Scientist: The target is an ArnR1-like winged helix-turn-helix domain-containing protein from Candidatus Nitrosotenuis uzonensis: MINVTNGSKIGMEIMVRLANALFTHHSIKKIHLYFYSRTNWHSFERHMDLLIKNGHVECKTIEKDEGYFLTESGREVLEHLLKFHEKIRKNSSVIQVL

The starting design is an 81-residue minibinder: SFSMEMLSGGPVLFRQINTVKLPNGKVVKLYSYLLYNGRVNIQVRDLKGNVLEEQTVDVDDSSEVFRRVREKLLRRAEAKQ

Here is the predicted structure of the unmutated complex.
């Protein structure tokens, strides 16, 4: 469950950046996801904890290194998020100037 | 916080709020809700929070709905000024 409100602890842009990284890489290390999120560590951990707690991302150990993967539900949910973000961006002039 | 917001179509994944100024000078708020099932609920609310218009569509079809909502708001503004 992801809640994006004014002054929210969860940001749409941060979640989009994480989603793009997770879709681009079959497996990705935590430090690389952190860099892709372009936010501070505390905020990054909050977003990742939400994704893991809701079953959208799994953490697995591969050859003693941790890697993060999208689950089947995570692929579906984050695909919806990426489409929503794109539609909002493409329609910003219609939404804002009505 | 991780409060779950619920609409009649189910739990909300994300919410986007935009402020819109109509040609007659009235200001409304556009609430766009992405649901977990890939549908988008679009609500127009006045500044007091009353829902003036509401529609739900698949996210893939949402561009057309934004256009239709704009048309309805424009007709409403013309009738009530």
């Amino acid at each position: 469950m992801i809640n994006v409100t004014n002054g929210s602890k969860i940001g749409m842009e941060i979640m989009v950046r994480l989603a793009n990284a997770l879709f681009t890489h079959h497996s990705i290390k935590k430090i690389h996801l952190y860099f892709y999120s372009r936010t501070n560590w505390h905020s990054f951990e909050r977003h990742m904890d939400l994704l893991i707690k809701n079953g959208h991302v799994e953490c697995k150990t591969i050859e003693k290194d941790e890697g993060y993967f999208l689950t089947e539900s995570g692929r579906e949910v984050l695909e919806h998020l990426l489409k929503f973000h794109e539609k909002i961006r493409k329609n910003s002039s219609v939404i804002q100037v009505l | 916080s991780f409060s779950m917001e619920m609409l009649s179509g189910g739990p909300v994944l994300f919410r986007q709020i935009n402020t819109v100024k109509l040609p007659n000078g009235k200001v409304v708020k556009l609430y766009s809700y992405l649901l977990y099932n890939g549908r988008v609920n679009i609500q127009v609310r006045d500044l007091k929070g009353n829902v003036l218009e509401e529609q739900t569509v698949d996210v893939d079809d949402s561009s057309e709905v934004f256009r239709r909502v704009r048309e309805k708001l424009l007709r409403r503004a013309e009738a009530k000024q």

Where do they meet?

Colleague: The binder's strands cover a largely hydrophobic target surface that includes Met12, Met15, Val77, Leu81, Phe84 and Ile88, with His80, Lys83 and Lys87 alongside. Its helix reaches target Asn91, Val94 and Ile95. Nothing here is measured: all structures and effects on binding come from computation.

Scientist: The first trial mutates the binder with Ser3→Glu/Met6→Phe/Ser32→Tyr. Ser3's backbone hydrogen-bonds to target Asn3, Met6 has no stable contact, and Ser32, in the third strand, touches target Phe84.

Colleague: The set is expected to enhance affinity greatly and becomes the running best. Tyr32 spans target Phe84 and Ile88 and hydrogen-bonds to Asn91, while Glu3 and Phe6 make no lasting contact. Binder Lys21 also gains a backbone bond to target Gln96. A hydroxyl-tipped ring plausibly suits this greasy patch with a polar rim, though no mutation is isolated.

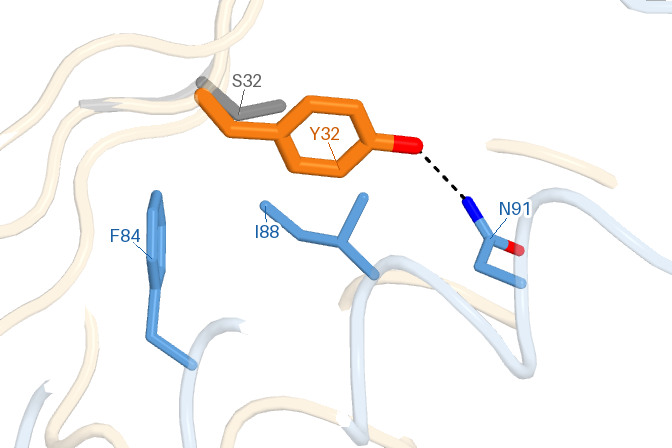
Ser32→Tyr near target Phe84, Ile88 and Asn91, with the old side chain gray, the new one orange and target residues blue. Each close-up shows one of several predicted models, with close polar atoms joined by dashes; the discussion ignores those that don't recur across predictions.

Scientist: What about Gln16→Phe/Leu47→Glu? Gln16, in the second strand, lies against target Met12 and Ile88; Leu47 is in a loop off the interface.

Colleague: A large reduction in affinity is expected. Phe16 meets target Met12, Leu81 and Phe84, but the binder moves and its Phe14 loses Met12. Glu47 stays out of contact. The ring's chemistry looks suitable, so the cause is unclear.

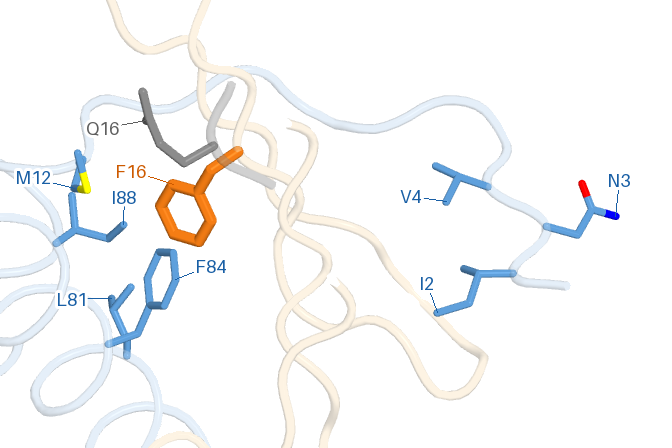
Gln16→Phe with target Met12, Leu81, Phe84 and Ile88.

Scientist: Next is Tyr32→Met/Leu34→Ile/Val59→Trp. Tyr32 has the contacts you described, Leu34 nestles among target His80, Leu81 and Phe84, and loop residue Val59 touches target Lys83 and Phe84.

Colleague: That is expected to reduce affinity sharply, and no reliable complex emerges. All three positions border target Phe84, so losing a ring, moving a branch and adding bulk may together spoil the fit.

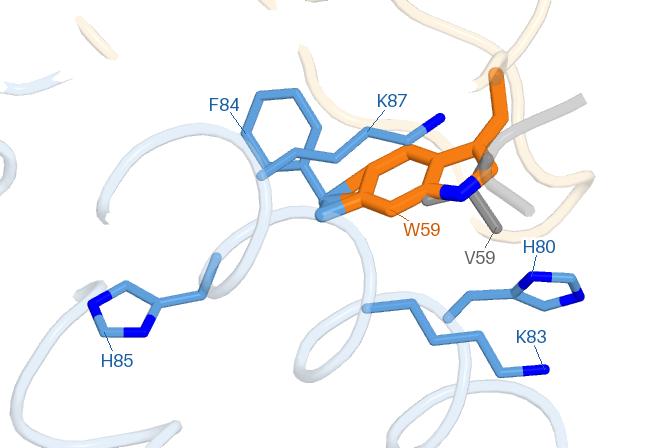
Val59→Trp near target His80, Lys83, Phe84 and Lys87.

Scientist: And Lys21→Pro/Tyr36→Phe? Lys21 pairs backbones with target Gln96 and touches Leu98; Tyr36 rests on target Val77.

Colleague: Affinity is expected to fall steeply, with the binder's placement uncertain. Proline lacks a backbone NH and could disrupt the pairing, though the missing tyrosine hydroxyl may also matter.

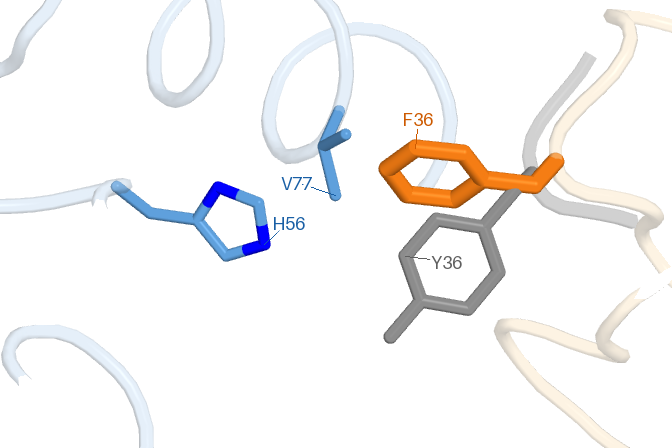
Tyr36→Phe near target His56 and Val77, with the variant laid onto the earlier design's pose.

Scientist: Then Val20→Tyr/Leu34→Tyr. Val20 touches target Ile95, and Leu34 sits among target His80, Leu81 and Phe84.

Colleague: The pair is expected to reduce affinity greatly. No dependable structure shows the new contacts, but either tyrosine may be too large for a space that fits an aliphatic side chain.

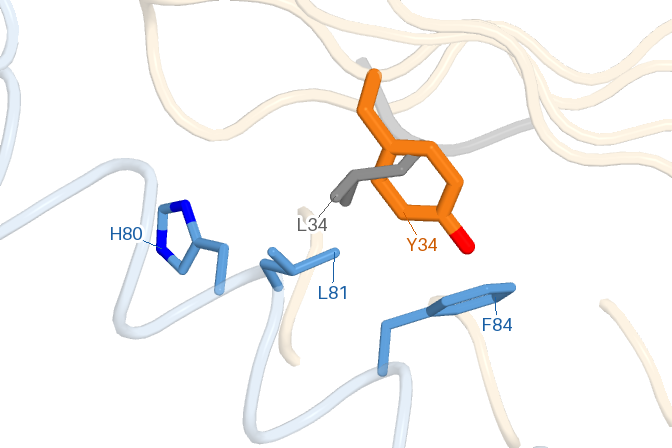
Leu34→Tyr among target His80, Leu81 and Phe84.

Scientist: How does Ser1→Ala/Ile17→Val/Tyr33→Asn fare? Ser1 and Ile17 have no consistent target partner, and Tyr33 only grazes target Phe84.

Colleague: Expect much lower affinity. Val17 brushes target Asn6, Ala1 and Asn33 stay clear, and binder Thr19 and Lys21 lose their backbone bonds to target Leu98 and Gln96. Isoleucine and tyrosine favor strands, so they may support the sheet that presents those bonds.

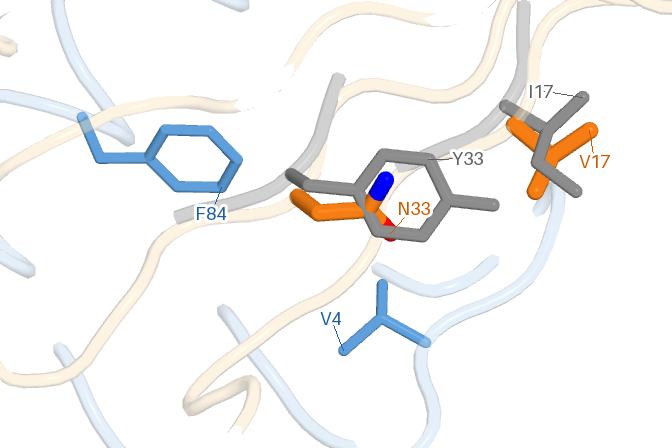
Ile17→Val and Tyr33→Asn with target Val4 and Phe84.

Scientist: Consider Tyr32→Trp/Ser62→Tyr/Phe66→His. Tyr32 bridges target Phe84, Ile88 and Asn91, Ser62 skims target Lys87, and Phe66, in the helix, leans on Lys87 and Asn91.

Colleague: The expected loss of affinity is large, and the complex cannot be placed with confidence. Two bigger side chains and a more polar ring may fit poorly along this target helix.

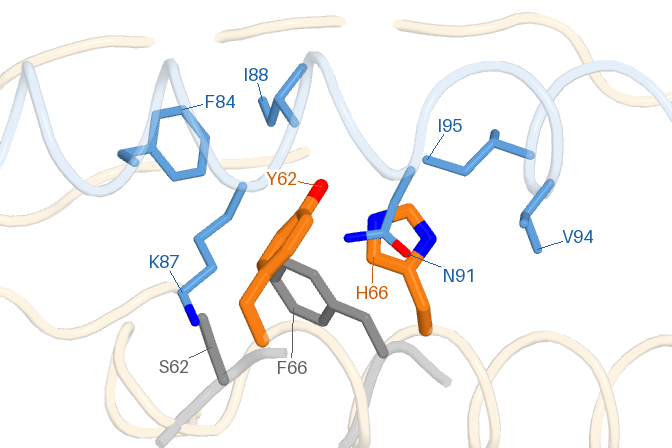
Phe66→His and Ser62→Tyr near target Lys87, Ile88 and Asn91.

Scientist: What of Tyr32→Phe/Tyr33→Glu/Arg70→Met? Tyr32 and the helix residue Arg70 both hydrogen-bond to target Asn91, Arg70 also touches Val94 and Ile95, and Tyr33 grazes target Phe84.

Colleague: They are expected to reduce affinity substantially. The binder repositions, leaving Phe32 with only target Phe84, Glu33 with no partner and Met70 just reaching target Leu98. Lost hydrogen bonds could contribute, as could a charge replacing a ring in the sheet.

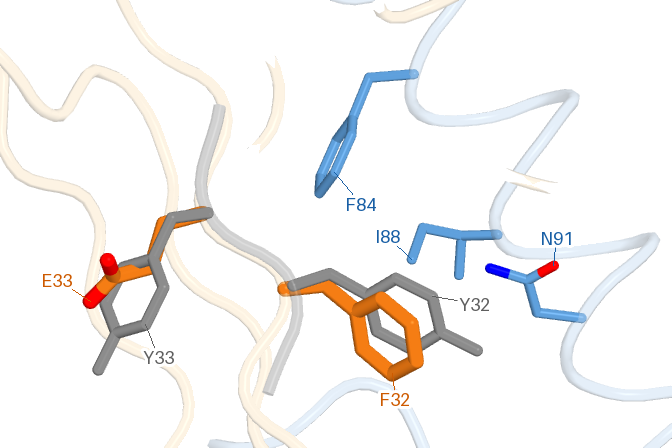
Tyr32→Phe and Tyr33→Glu with target Phe84, Ile88 and Asn91.

Scientist: Now Thr19→Val/Tyr32→Asp/Asp60→Glu. Thr19 pairs backbones with target Leu98, Tyr32 covers target Phe84 and Ile88, and Asp60 forms a salt bridge with target Lys83.

Colleague: Here affinity is expected to drop markedly. In an altered pose, Glu60 keeps its bridge and Asp32 adds one to target Lys87, but Asp32 loses Ile88 and Val19 loses Leu98. An exposed charge pair probably cannot repay the lost packing and backbone pairing.

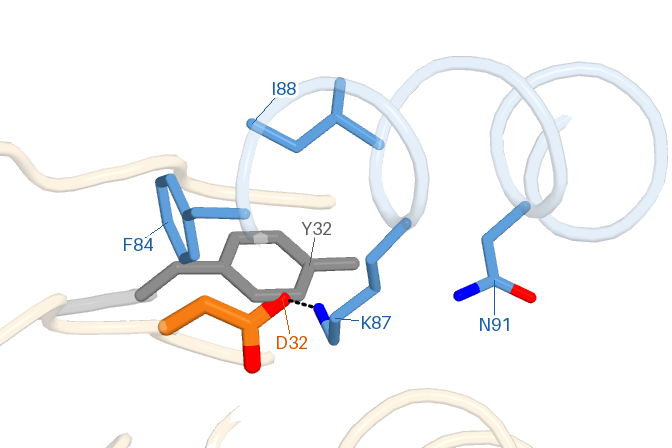
Tyr32→Asp near target Phe84, Lys87, Ile88 and Asn91.

Scientist: And Ser1→Ile/Glu3→Arg/Leu34→Ala? Of those, only Leu34 has stable contacts, with target His80, Leu81 and Phe84.

Colleague: This is expected to reduce affinity severely, with no trustworthy arrangement. Alanine probably leaves a cavity. Since isoleucine and tyrosine also fare badly there, leucine's shape may matter, although each comes with other mutations.

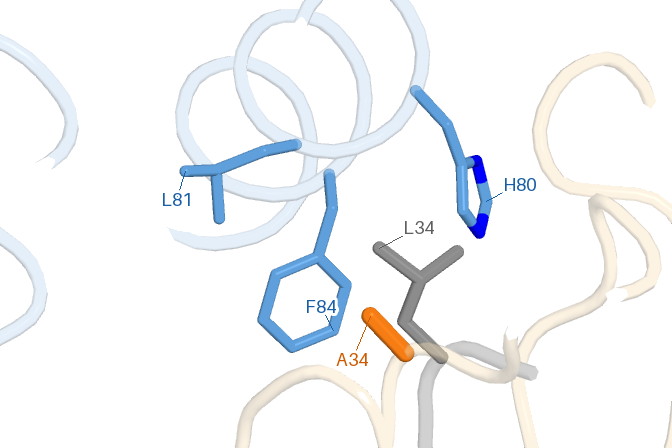
Leu34→Ala beside target His80, Leu81 and Phe84.

Scientist: Take Phe2→Asn/Phe14→Asn/Tyr32→Phe. Phe2 touches target Leu50, Phe14 sits among target Val4, Gly11, Met12, Met15 and Leu81, and Tyr32 bonds to target Asn91.

Colleague: Far weaker affinity is expected, and the docking is unresolved. Asparagine at 14 would put a small polar group in greasy surroundings, a likely cost on top of the other changes.

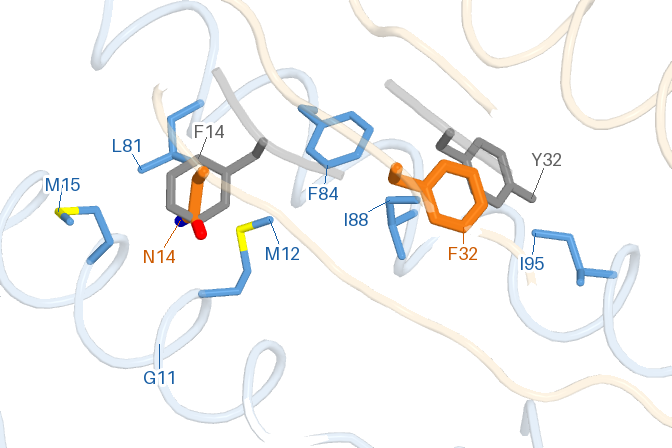
Phe14→Asn and Tyr32→Phe with target Met12, Met15, Leu81, Phe84 and Ile88.

Scientist: What about Phe2→His/Phe14→His/Phe66→Tyr? Those rings touch target Leu50, the patch around target Met15, and target Lys87 and Asn91, respectively.

Colleague: They are expected to reduce affinity heavily, again without a credible complex. Histidine keeps a ring but is polar, suggesting that position 2, position 14 or both need hydrophobicity. Tyr66's share is unknown.

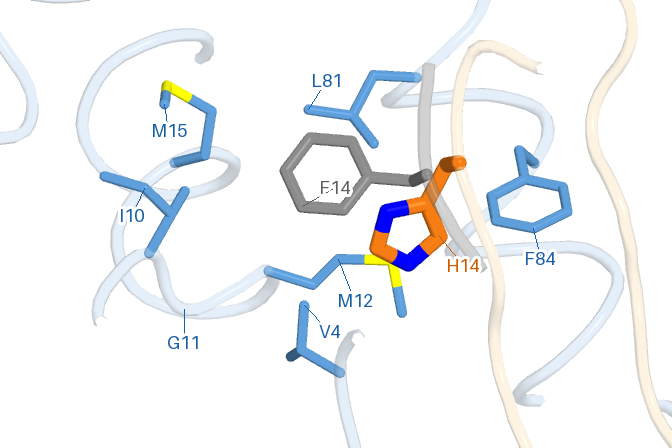
Phe14→His near target Met12, Met15 and Leu81, with the variant laid onto the earlier design's pose.

Scientist: Next, Leu13→Tyr/Gly38→Thr. Leu13 contacts target Val77, and Gly38, in the fourth strand, lightly touches target His80.

Colleague: A major reduction in affinity is expected. Tyr13 keeps Val77 and Thr38 meets His80 more fully, but the binder moves and its Thr19 unpairs from target Leu98. The added bulk may push it out of place.

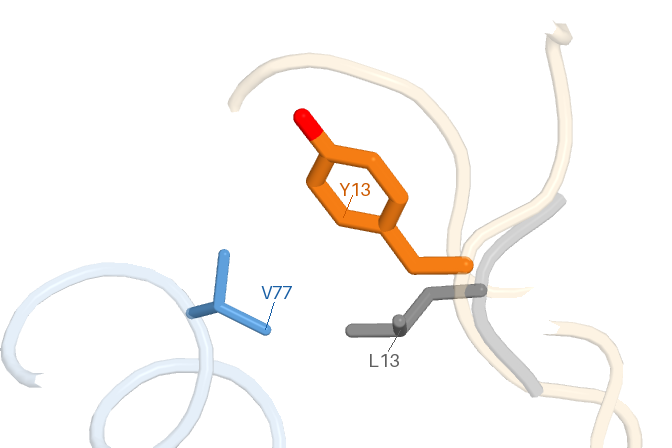
Leu13→Tyr beside target Val77.

Scientist: How about Leu30→Glu/Tyr33→Leu/Arg70→Leu? Leu30 brushes target Asn91 and Ile95, Tyr33 grazes target Phe84, and Arg70 engages target Asn91, Val94 and Ile95.

Colleague: The trio is expected to reduce affinity. None of the new side chains holds a contact, and binder Thr19 again loses target Leu98 as the pose changes. Glutamate near the nonpolar Ile95 is one suspect; replacing Tyr33 is another.

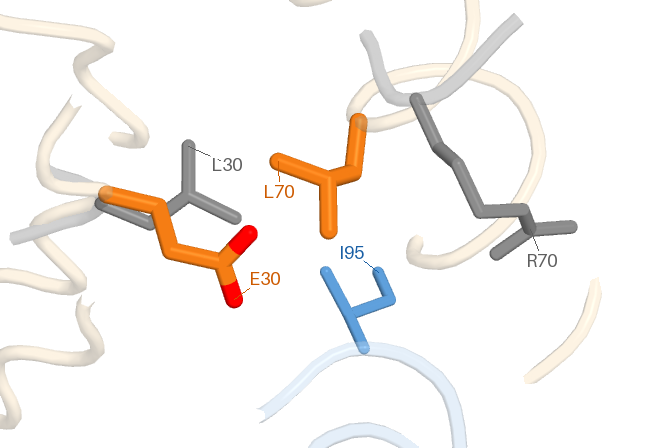
Arg70→Leu and Leu30→Glu near target Ile95, with the old binder laid onto the new pose.

Scientist: Then Tyr32→Trp/Asp60→Phe/Phe66→Gly. Tyr32 covers target Phe84 and Ile88, Asp60 pairs with target Lys83, and Phe66 lies along target Lys87 and Asn91.

Colleague: Affinity is expected to suffer greatly. The binder resettles with Trp32 against target Phe84, Lys87 and Asn91, but off Ile88. Phe60 touches target Glu79, His80 and Lys83 without a salt bridge, and Gly66 hardly reaches Asn91. Glycine both removes packing and tends to destabilize helices, which may add to the cost.

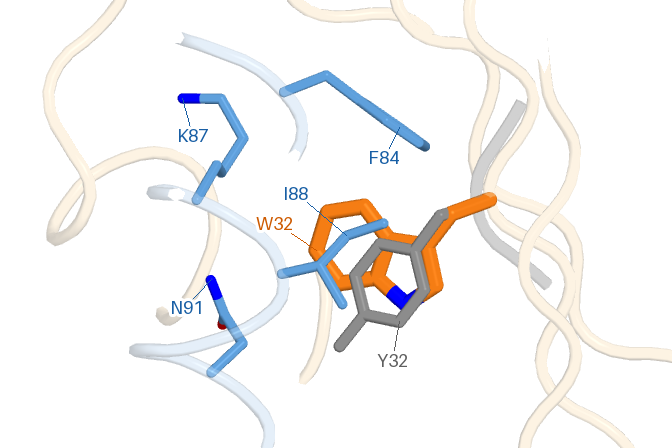
Tyr32→Trp with target Phe84, Lys87, Ile88 and Asn91.

Scientist: And Gln16→Lys/Asn37→Ser? Gln16 lies against target Met12 and Ile88, while Asn37, in a loop, skims target His80.

Colleague: This pair is expected to enhance affinity and becomes the running best. Lys16 and Ser37 touch the same residues as their predecessors, so the contacts don't explain the gain.

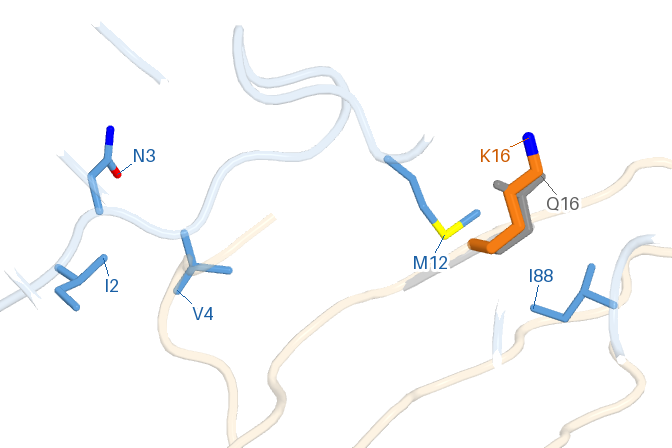
Gln16→Lys near target Met12 and Ile88.

Scientist: On that design comes Leu7→Phe/Lys16→Phe/Arg70→Leu. Leu7, in the first strand, has no stable contact. Lys16 touches target Met12 and Ile88, and Arg70 engages target Asn91, Val94 and Ile95.

Colleague: Enhanced affinity is expected, making this the running best. Phe7 reaches target Val4, Asn6 and Gly7, Phe16 meets Met12 and Phe84, and Leu70 touches Val94. The binder reseats: its Ser1 and Met4 gain backbone bonds to target Leu98 and Ile10, while Tyr32 loses its bond to Asn91. Phe16 and Leu70 each appear in an earlier unfavorable set, so their value may depend on context, or Phe7 may drive the gain.

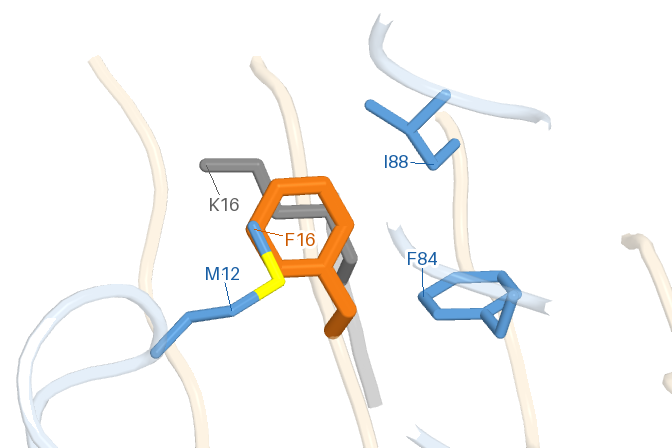
Lys16→Phe with target Met12, Phe84 and Ile88.

Scientist: What about Tyr32→Lys/Leu34→Phe/Val40→Met? All three touch target Phe84; Tyr32 also meets Ile88, and Leu34 meets His80 and Leu81.

Colleague: That is expected to reduce affinity drastically, leaving no convincing complex. A charge and two larger side chains probably disrupt the close fit around target Phe84.

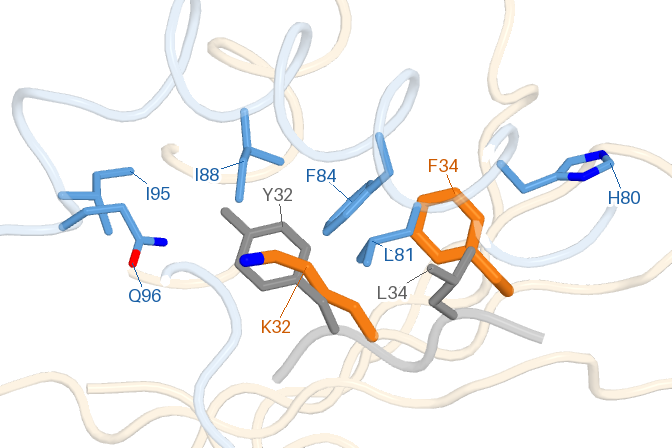
Leu34→Phe and Tyr32→Lys near target His80, Leu81, Phe84 and Ile88.

Scientist: Which design is best overall?

Colleague: The one carrying Ser3→Glu/Met6→Phe/Leu7→Phe/Gln16→Phe/Ser32→Tyr/Asn37→Ser/Arg70→Leu: SFEMEFFSGGPVLFRFINTVKLPNGKVVKLYYYLLYSGRVNIQVRDLKGNVLEEQTVDVDDSSEVFRRVLEKLLRRAEAKQ

It is expected to enhance affinity greatly over the start, and its interface is predicted with confidence. Binder Phe6 now lies against target Ile10, Leu50, Asn54 and His56.

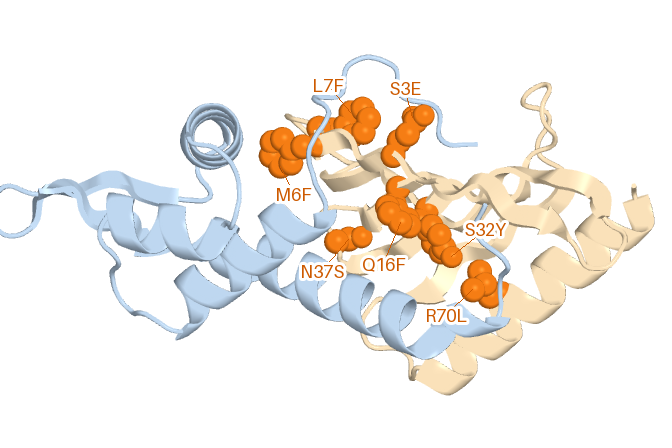
The final complex, with the target pale blue, the binder pale orange and side chains that differ from the start as orange spheres.

Scientist: So what does this target want from a binder?

Colleague: The predictions favor a fitted hydrophobic surface around target Leu81, Phe84 and Ile88. On the binder, that means tyrosine at 32, leucine at 34, compact valines at 40 and 59, and phenylalanine at 14, reaching target Met15. Phe66 covers target Lys87 and Asn91, while Asp60 complements target Lys83. The best design adds rings at 6, 7 and 16 and leucine at 70.

They also favor backbone pairing at the edges, from binder Thr19 and Lys21 to the target's tail, and from binder Met4 and Phe6 to target Ile10 and Ser8.

They disfavor resizing Leu34, replacing Tyr32 or Tyr33, polar residues at 14, proline at 21, and salt bridges gained at the expense of packing. Because every trial combines mutations, these preferences for individual positions remain inferences.